Designing a minibinder against an SsgA family regulator

How does a small protein hold a surface that is both greasy and acidic? The site on this target, an SsgA family sporulation and cell division regulator from Streptomyces, sets leucine, valine and tryptophan side chains beside loops rich in aspartate and glutamate. A partner must cover the nonpolar patches while satisfying nearby charges and backbone groups. Every structure and binding effect described here comes from computation, not measurement.

Target sequence: MPITLEQATGARLLTADEQELAVPATLRYTSADPQSVHFVFPPWISLDGEEVTWRFARVLLEQGMQTPAVLGNVHVRPYGPSRTVVELRAEEGVAAVTFATSVLRRFLVSSLRVGD

Starting binder, 65 residues: MRERVLRFLKRFGFDIDDARIKIEESKNGITVYIKYPNKEYTIKFIYDPEAGKYILMSIEERELQ

Structure prediction before any mutation:
């Protein structure tokens, strides 16, 4: 039976130069998908009002919290001294969301216990 | 497309009755321009092909003088 860890956190969508929008997000990890993390965003962030999930490699998050890391169209890097930005890149732009690095670290530590 | 955008704007809290709204679609995104008498907004969505959804990328507000 798979075990799922969820951690609510206040994320910040970078909407313009020096502007941010508060986004309540859920960090999700499941033993059924142990190599990935899932960042779940509320329905209002999508055009059609549907919940949005970003699924990407756990190792990318771990590496990107320390130094810029890229896999596919997902980029992760430190963003100032206390935050980490996760970017979904496309031809016509970037969706960028920042998180407190301490929250991401606790989430990843907790996920090790679920993944066992 | 226009009805999907208007529905989004209403849910997000924009008053669409007082606005002039222009929508530009591209292969991988949507740009919405919302103009009021004294300000305008530009909202961009990018298409995430793995999720099959347009997601909010940016909102920019500019005051008009």
């Amino acid at each position: 039976m798979p075990i799922t860890l969820e951690q609510a956190t206040g994320a910040r969508l970078l909407t313009a130069d020096e502007q941010e929008l508060a986004v309540p997000a859920t960090l999700r990890y499941t033993s059924a998908d142990p190599q990935s993390v899932h960042f779940v965003f509320p329905p209002w962030i999508s055009l059609d009002g549907e919940e949005v999930t970003w699924r990407f490699a756990r190792v990318l998050l771990e590496q990107g919290m320390q130094t810029p890391a890229v896999l596919g169209n997902v980029h992760v890097r430190p963003y100032g001294p206390s935050r980490t930005v996760v970017e979904l890149r496309a031809e016509e732009g970037v969706a960028a969301v920042t998180f407190a690095t301490s929250v991401l670290r606790r989430f990843l530590v907790s996920s090790l216990r679920v993944g066992d | 497309m226009r009805e999907r955008v208007l529905r989004f704007l209403k849910r997000f809290g924009f008053d669409i009755d007082d606005a002039r709204i222009k929508i530009e679609e591209s292969k991988n995104g949507i740009t919405v321009y919302i103009k009021y008498p004294n300000k305008e907004y530009t909202i961009k969505f990018i298409y995430d092909p793995e999720a099959g959804k347009y997601i909010l990328m940016s909102i920019e507000e500019r005051e008009l003088q």

Initially, the binder's fourth strand makes backbone hydrogen bonds to the target's Thr15, Ile45 and Leu47. Its first helix also lies against that leucine, while its third strand approaches the target's Leu88 and Ala95. Each step makes several replacements in the binder and is compared with the working design, the best so far.

Step 1. Changing arginine 11 to lysine and isoleucine 59 to leucine makes predicted binding much weaker. Arg11, in the binder's helix, hydrogen-bonds to the backbone of target Leu47; Ile59, in the fourth strand, pairs backbones with target Thr15. Both replacements are conservative, yet the variant has no reliable modelled placement, so the cause is unclear. The starting design stays.

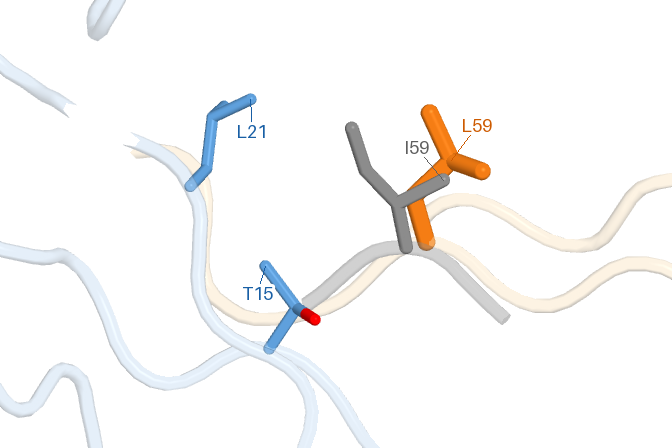
Isoleucine 59 to leucine near target Thr15 and Leu21, with the old side chain gray, the new one orange and target residues blue. Dashes in these pictures mark polar contacts in a single prediction; a bond that most other predictions lack is treated as absent in the text.

Step 2. Arginine 4 to glutamate, isoleucine 55 to valine and methionine 57 to arginine are expected to reduce affinity sharply, and are discarded. The helix's Arg4 forms a salt bridge with target Asp48, which glutamate would presumably repel. In the fourth strand, Ile55 covers target Val52 and Trp54, and Met57 covers Gly93 and Val94. No dependable complex emerges to separate these effects.

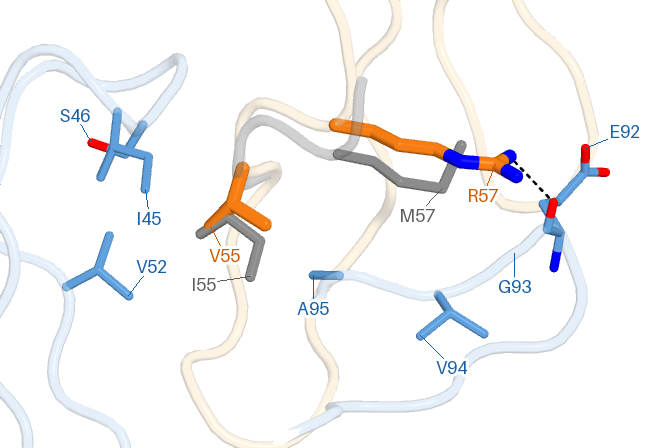
Methionine 57 to arginine and isoleucine 55 to valine, with target Val52, Gly93 and Val94.

Step 3. With isoleucine 30 to phenylalanine and isoleucine 59 to aspartate, the binder badly underperforms in silico. Ile30, in the second strand, only grazes target Leu47. Added bulk there, or a charge beside the backbone pairing with target Thr15, might disturb the fold, but the variant's position is too uncertain to tell. Neither is kept.

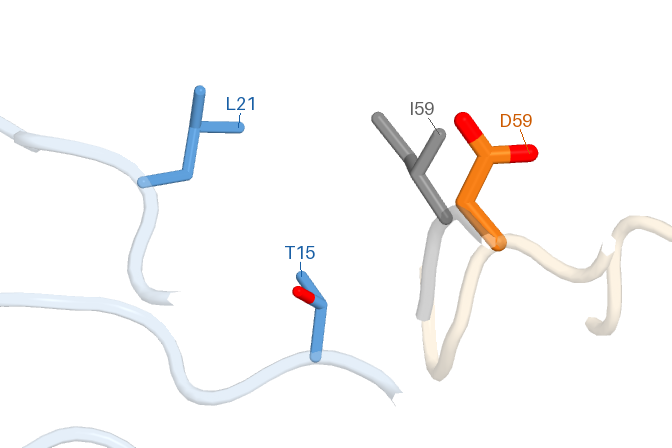
Isoleucine 59 to aspartate, beside target Thr15 and Leu21.

Step 4. Predicted affinity increases with aspartate 48 to leucine and serine 58 to aspartate. The binder's Asp48, in the third strand, lies against target Leu88; leucine reaches Trp54 too, plausibly a better match for this oily patch. In the fourth strand, Asp58 keeps serine's contact with target Thr15 and adds Ala16, hydrogen-bonding to its backbone. Although contacts with target Ala95 and Glu51 are lost elsewhere, both replacements enter the working design.

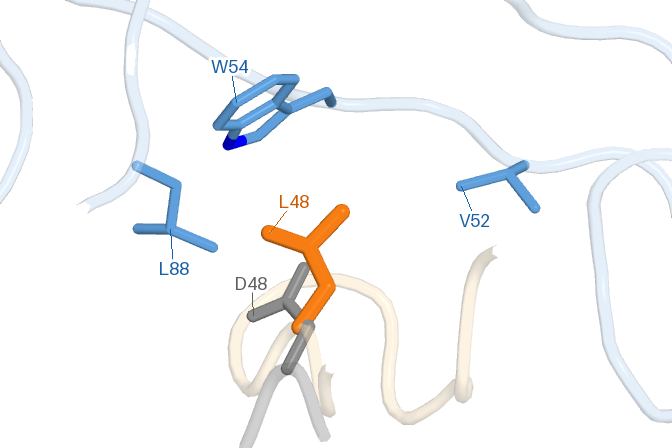
Aspartate 48 to leucine, with target Val52, Trp54 and Leu88.

Step 5. Serine 26 to glutamate with isoleucine 55 to proline is expected to hurt greatly, and the pair is dropped. The loop residue Ser26 hydrogen-bonds to target Glu92, so glutamate would bring like charges together. Proline, replacing a contact with target Val52, lacks a backbone NH and may distort the fourth strand. Either could explain why the complex cannot be modelled reliably.

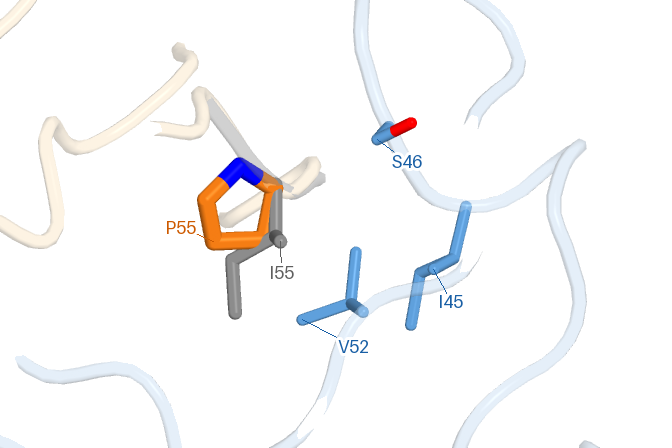
Isoleucine 55 to proline, near target Ile45, Ser46 and Val52.

Step 6. Predicted binding is far weaker after arginine 11 to isoleucine and isoleucine 46 to arginine. Isoleucine cannot make Arg11's side-chain hydrogen bond to target Leu47, and arginine puts a charge where the third strand meets target Leu88 and Ala90. These remain inferences, as no trustworthy arrangement is found. The working design is unchanged.

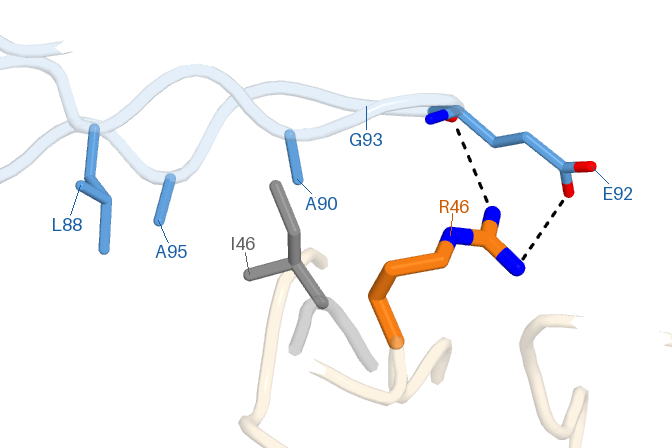
Isoleucine 46 to arginine, among target Leu88, Ala90, Glu92 and Ala95.

Step 7. Asparagine 28 to glutamine and leucine 48 to methionine bring a large decrease in predicted affinity and are set aside. Methionine still covers target Trp54 and Leu88. The longer glutamine, however, trades Asn28's hydrogen bonds with target Glu92 for one to the Glu91 backbone, and binder Lys27 loses its backbone bond to Glu92. Loosening this loop seems the likelier cost.

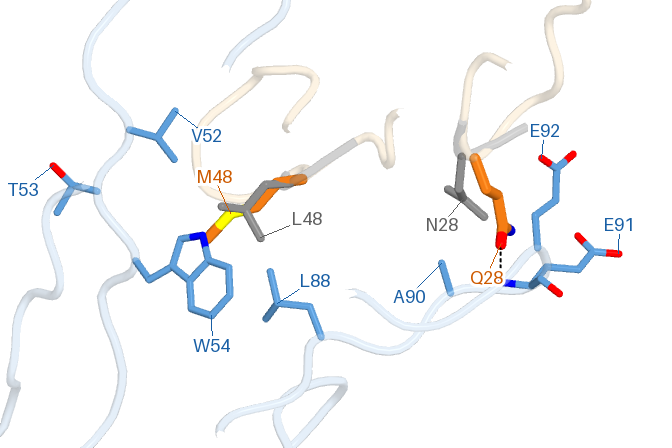
Asparagine 28 to glutamine and leucine 48 to methionine, with target Trp54, Leu88, Glu91 and Glu92.

Step 8. The combination of leucine 48 to phenylalanine and isoleucine 55 to lysine underperforms severely in silico, so Leu48 and Ile55 stay. A rigid ring may fit poorly against target Trp54 and Leu88, and lysine brings charge to nonpolar target Val52. Without a credible complex, neither explanation can be checked.

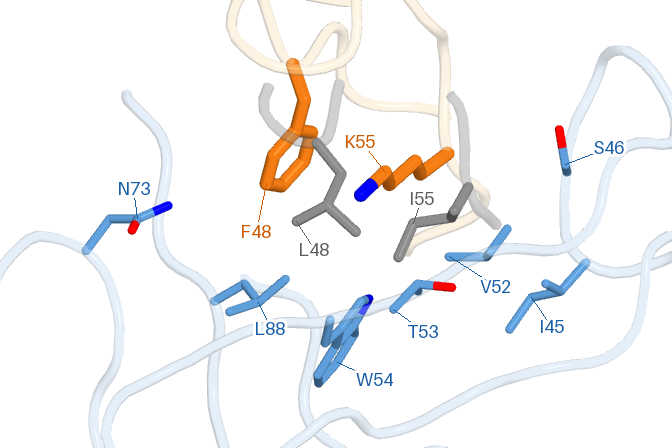
Isoleucine 55 to lysine and leucine 48 to phenylalanine, near target Val52, Trp54 and Leu88.

Step 9. Arginine 11 to lysine, now with isoleucine 59 to tyrosine, is expected to reduce affinity. Lysine gives up the hydrogen bond to target Leu47 and merely brushes Gly49. Tyrosine, like isoleucine in the working design, scarcely meets target Thr15, and binder Leu48 loses target Trp54. Nothing evident offsets these losses, and neither replacement is retained.

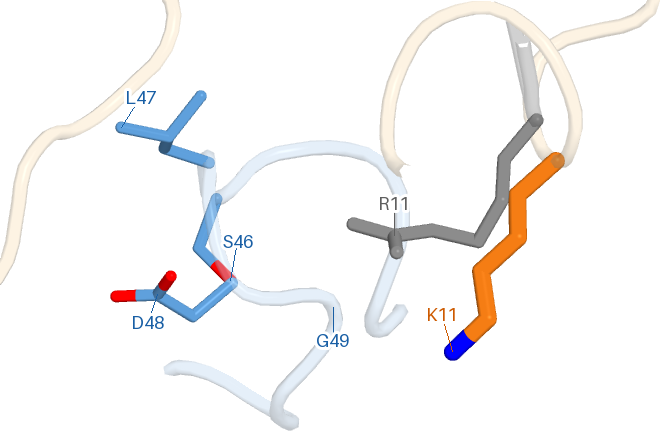
Arginine 11 to lysine, beside the target loop from Ser46 to Gly49.

Step 10. Predicted affinity falls steeply with arginine 4 to histidine, arginine 11 to histidine and aspartate 58 to tryptophan, and all are abandoned. Short, mostly neutral histidines are unlikely to reproduce the arginines' bonds to target Asp48 and Leu47, while tryptophan removes the carboxylate beside target Ala16. The binder's placement becomes too doubtful to apportion the loss.

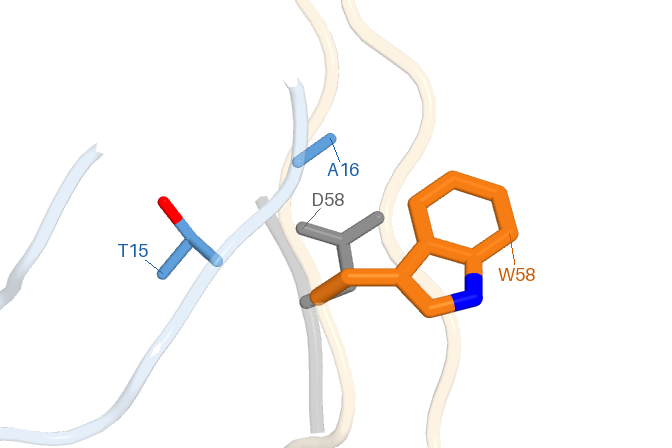
Aspartate 58 to tryptophan, with target Thr15 and Ala16.

Step 11. Replacing arginine 4 with asparagine and glutamate 50 with arginine makes predicted binding much weaker. Asparagine cannot form the salt bridge to target Asp48. The binder's Glu50 sits in a loop just within reach of target Arg55, which another arginine might repel. No convincing complex is obtained, and the working design stands.

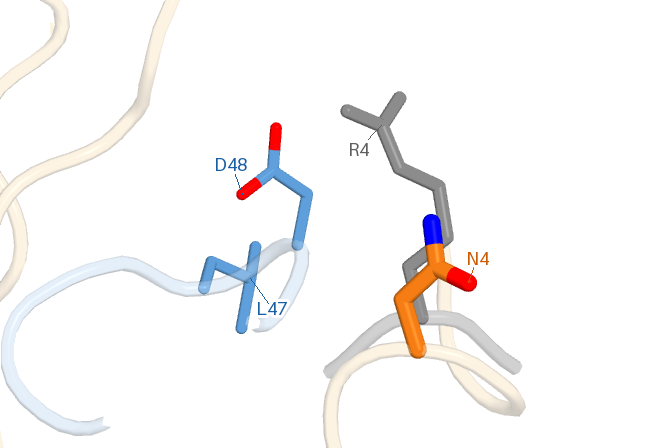
Arginine 4 to asparagine, near target Leu47 and Asp48.

Step 12. Arginine 11 to lysine, alanine 51 to glycine and lysine 53 to glycine are together expected to hurt. Lys11 bonds to the backbone of target Gly49 instead of Leu47, and position 51, in a loop, stays peripheral. Gly53 forfeits the fourth strand's salt bridge to target Glu50 and its contact with Val52. The binder shifts, gaining contacts around target Val94 but losing backbone bonds to Glu92, perhaps through added flexibility. None is carried forward.

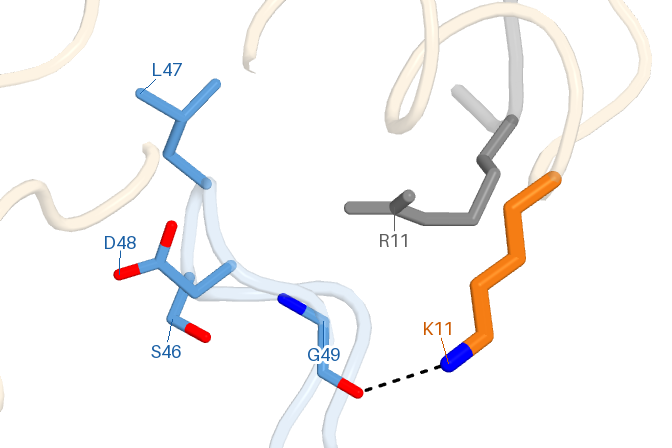
Arginine 11 to lysine, with target Ser46, Leu47, Asp48 and Gly49.

Step 13. With arginine 4 to lysine and glutamate 50 to aspartate, the binder outperforms the working design in silico and succeeds it. Lys4 loses the salt bridge to target Asp48 and hardly reaches Leu47, while binder Asp50 remains marginal to target Arg55. Binder Lys53 now bridges to target Asp48, which may compensate, though it lies less closely against target Glu50 and binder Ile46 loses target Ala90. The contacts do not fully explain the gain.

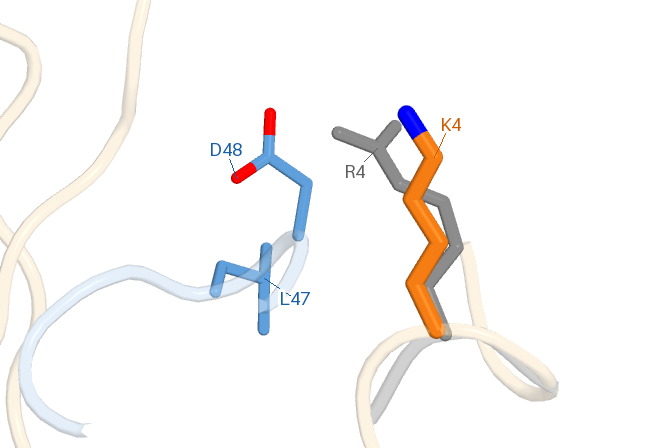
Arginine 4 to lysine, beside target Leu47 and Asp48.

Step 14. Predicted affinity decreases with aspartate 58 to glutamate and glutamate 60 to methionine, both in the fourth strand. Glu58 keeps target Thr15 but loses Ala16 and its backbone hydrogen bond, suggesting that length matters as well as charge. Met60 also leaves target Ala16, just skimming Asp17. Other contacts rearrange, with gains and losses, and the pair is rejected.

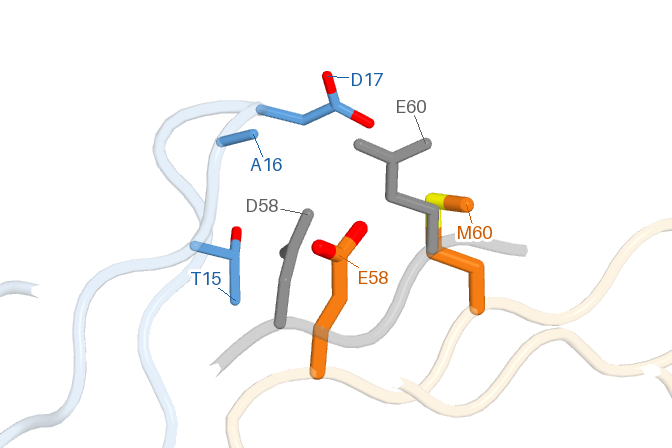
Aspartate 58 to glutamate and glutamate 60 to methionine, with target Thr15, Ala16 and Asp17.

Step 15. Arginine 11 to isoleucine with isoleucine 46 to valine is expected to reduce affinity greatly, so neither stays. The hydrogen-bonding side chain facing target Leu47 is again removed, and the shorter valine may fall short of target Leu88. As in step 6, which shares Ile11, the complex is left unresolved.

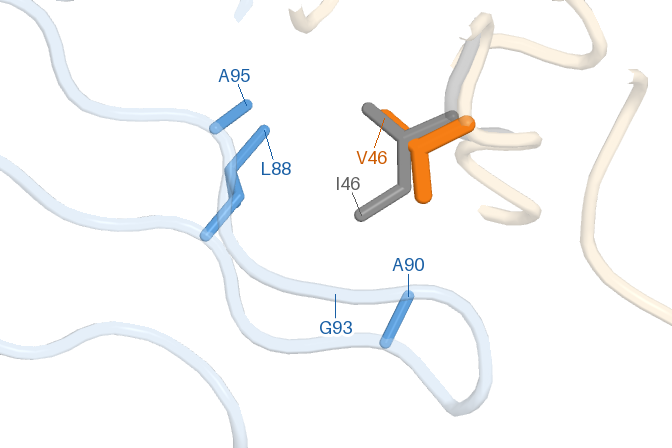
Isoleucine 46 to valine, near target Leu88, Ala90, Gly93 and Ala95.

Step 16. Asparagine 28 to tyrosine and lysine 53 to histidine leave predicted binding far weaker. Tyrosine touches target Ala90 and keeps a backbone bond to Glu92, but loses asparagine's side-chain bond. Histidine exchanges salt bridges to target Asp48 and Glu50 for a hydrogen bond to Asp48. Although binder Lys4 picks up that aspartate, contacts with target Leu13, Leu88 and Val94 disappear, and binder Glu60 nears the like-charged target Asp17. The working design is unchanged.

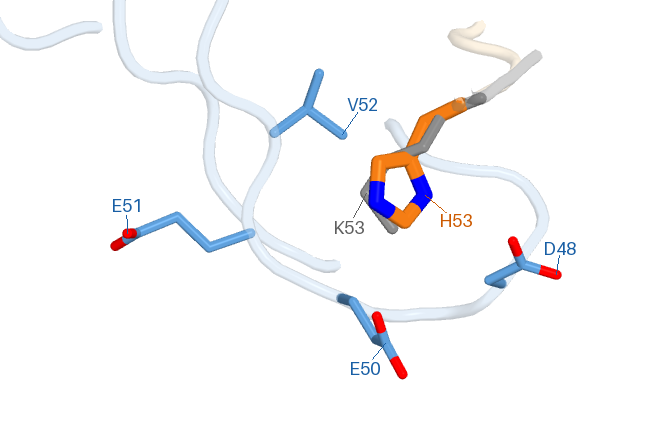
Lysine 53 to histidine, with target Asp48, Glu50, Glu51 and Val52.

Step 17. Valine 5 to alanine, isoleucine 46 to leucine and methionine 57 to serine are expected to enhance affinity, and all are adopted. Position 5, in the helix, stays at the fringe of target Leu47. Where Ile46 meets target Leu88, leucine instead spreads along Glu92, Gly93, Val94 and Ala95. Ser57 releases target Val94 but keeps Ala95. The smaller serine may make room for leucine, though the replacements are never tested separately.

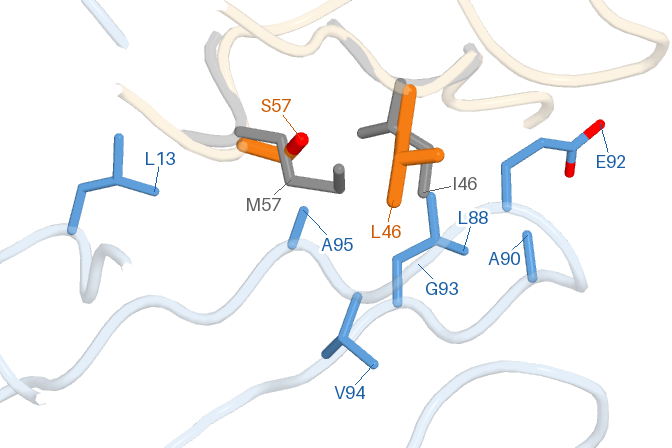
Isoleucine 46 to leucine and methionine 57 to serine, with target Leu88 and Glu92 through Ala95.

Step 18. The binder underperforms in silico with isoleucine 30 to leucine, tyrosine 47 to phenylalanine and leucine 56 to tyrosine, and these are not kept. Leu30 gains contact with target Leu47; the third strand's position 47 remains marginal to target Leu88. Tyr56 preserves the fourth strand's pairing with target Ile45 but swaps Leu13 for Thr15 and Leu21. Its bulk may displace neighbours, since binder Phe12, Asp58 and Glu60 lose target Trp44, Thr15 and Ala16 respectively.

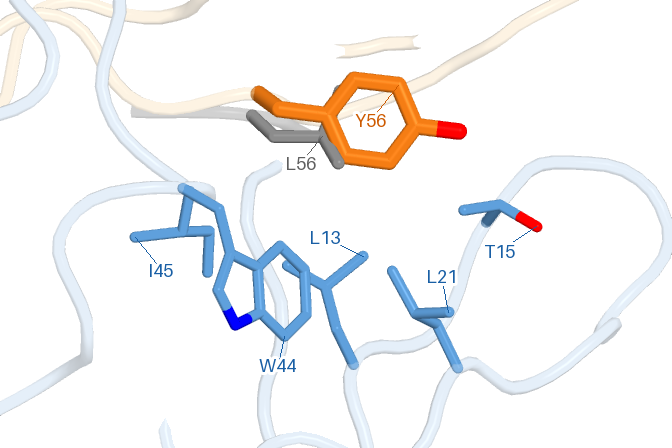
Leucine 56 to tyrosine, among target Leu13, Thr15, Leu21, Trp44 and Ile45.

The best design is that of step 17, which also carries the replacements from steps 4 and 13. Its predicted binding is far stronger than the starting binder's, and its interface is modelled with confidence.

Final sequence: MREKALRFLKRFGFDIDDARIKIEESKNGITVYIKYPNKEYTIKFLYLPDAGKYILSDIEERELQ

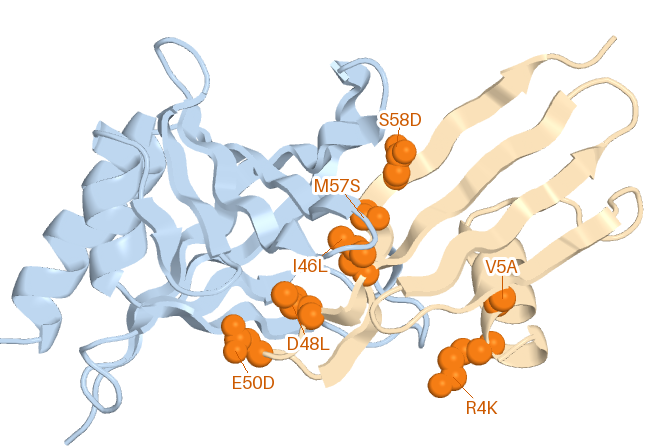
The whole final complex, with the target pale blue, the binder pale orange and side chains that differ from the start as orange spheres.

What does this target want? Because replacements come in groups, individual preferences are inferences. The predictions favor an intact fourth strand, with binder Tyr54 and Leu56 pairing backbones with target Leu47 and Ile45, and binder Phe8, Phe12 and Phe45 covering target Leu47 and Trp44. They favor aliphatic side chains on the nonpolar patches: leucine at 48 for target Trp54 and Leu88, leucine at 46 beside a small residue at 57 for the stretch from Glu92 to Ala95, and isoleucine at 55 for Val52.

Among polar binder residues, they favor Arg11 for the target's Leu47 backbone, Ser26 and Asn28 for its Glu92, Lys53 for its Asp48 and Glu50, and the short Asp58 for its Ala16 backbone. They disfavor designs that put charge at 46 or 55, proline in the fourth strand, bulky rings at 48, 56 or 58, or like charges opposite the target's acidic loops. Even a conservative lengthening at 28 or 58 is best avoided, as each accompanies lost hydrogen bonds and weaker predicted binding.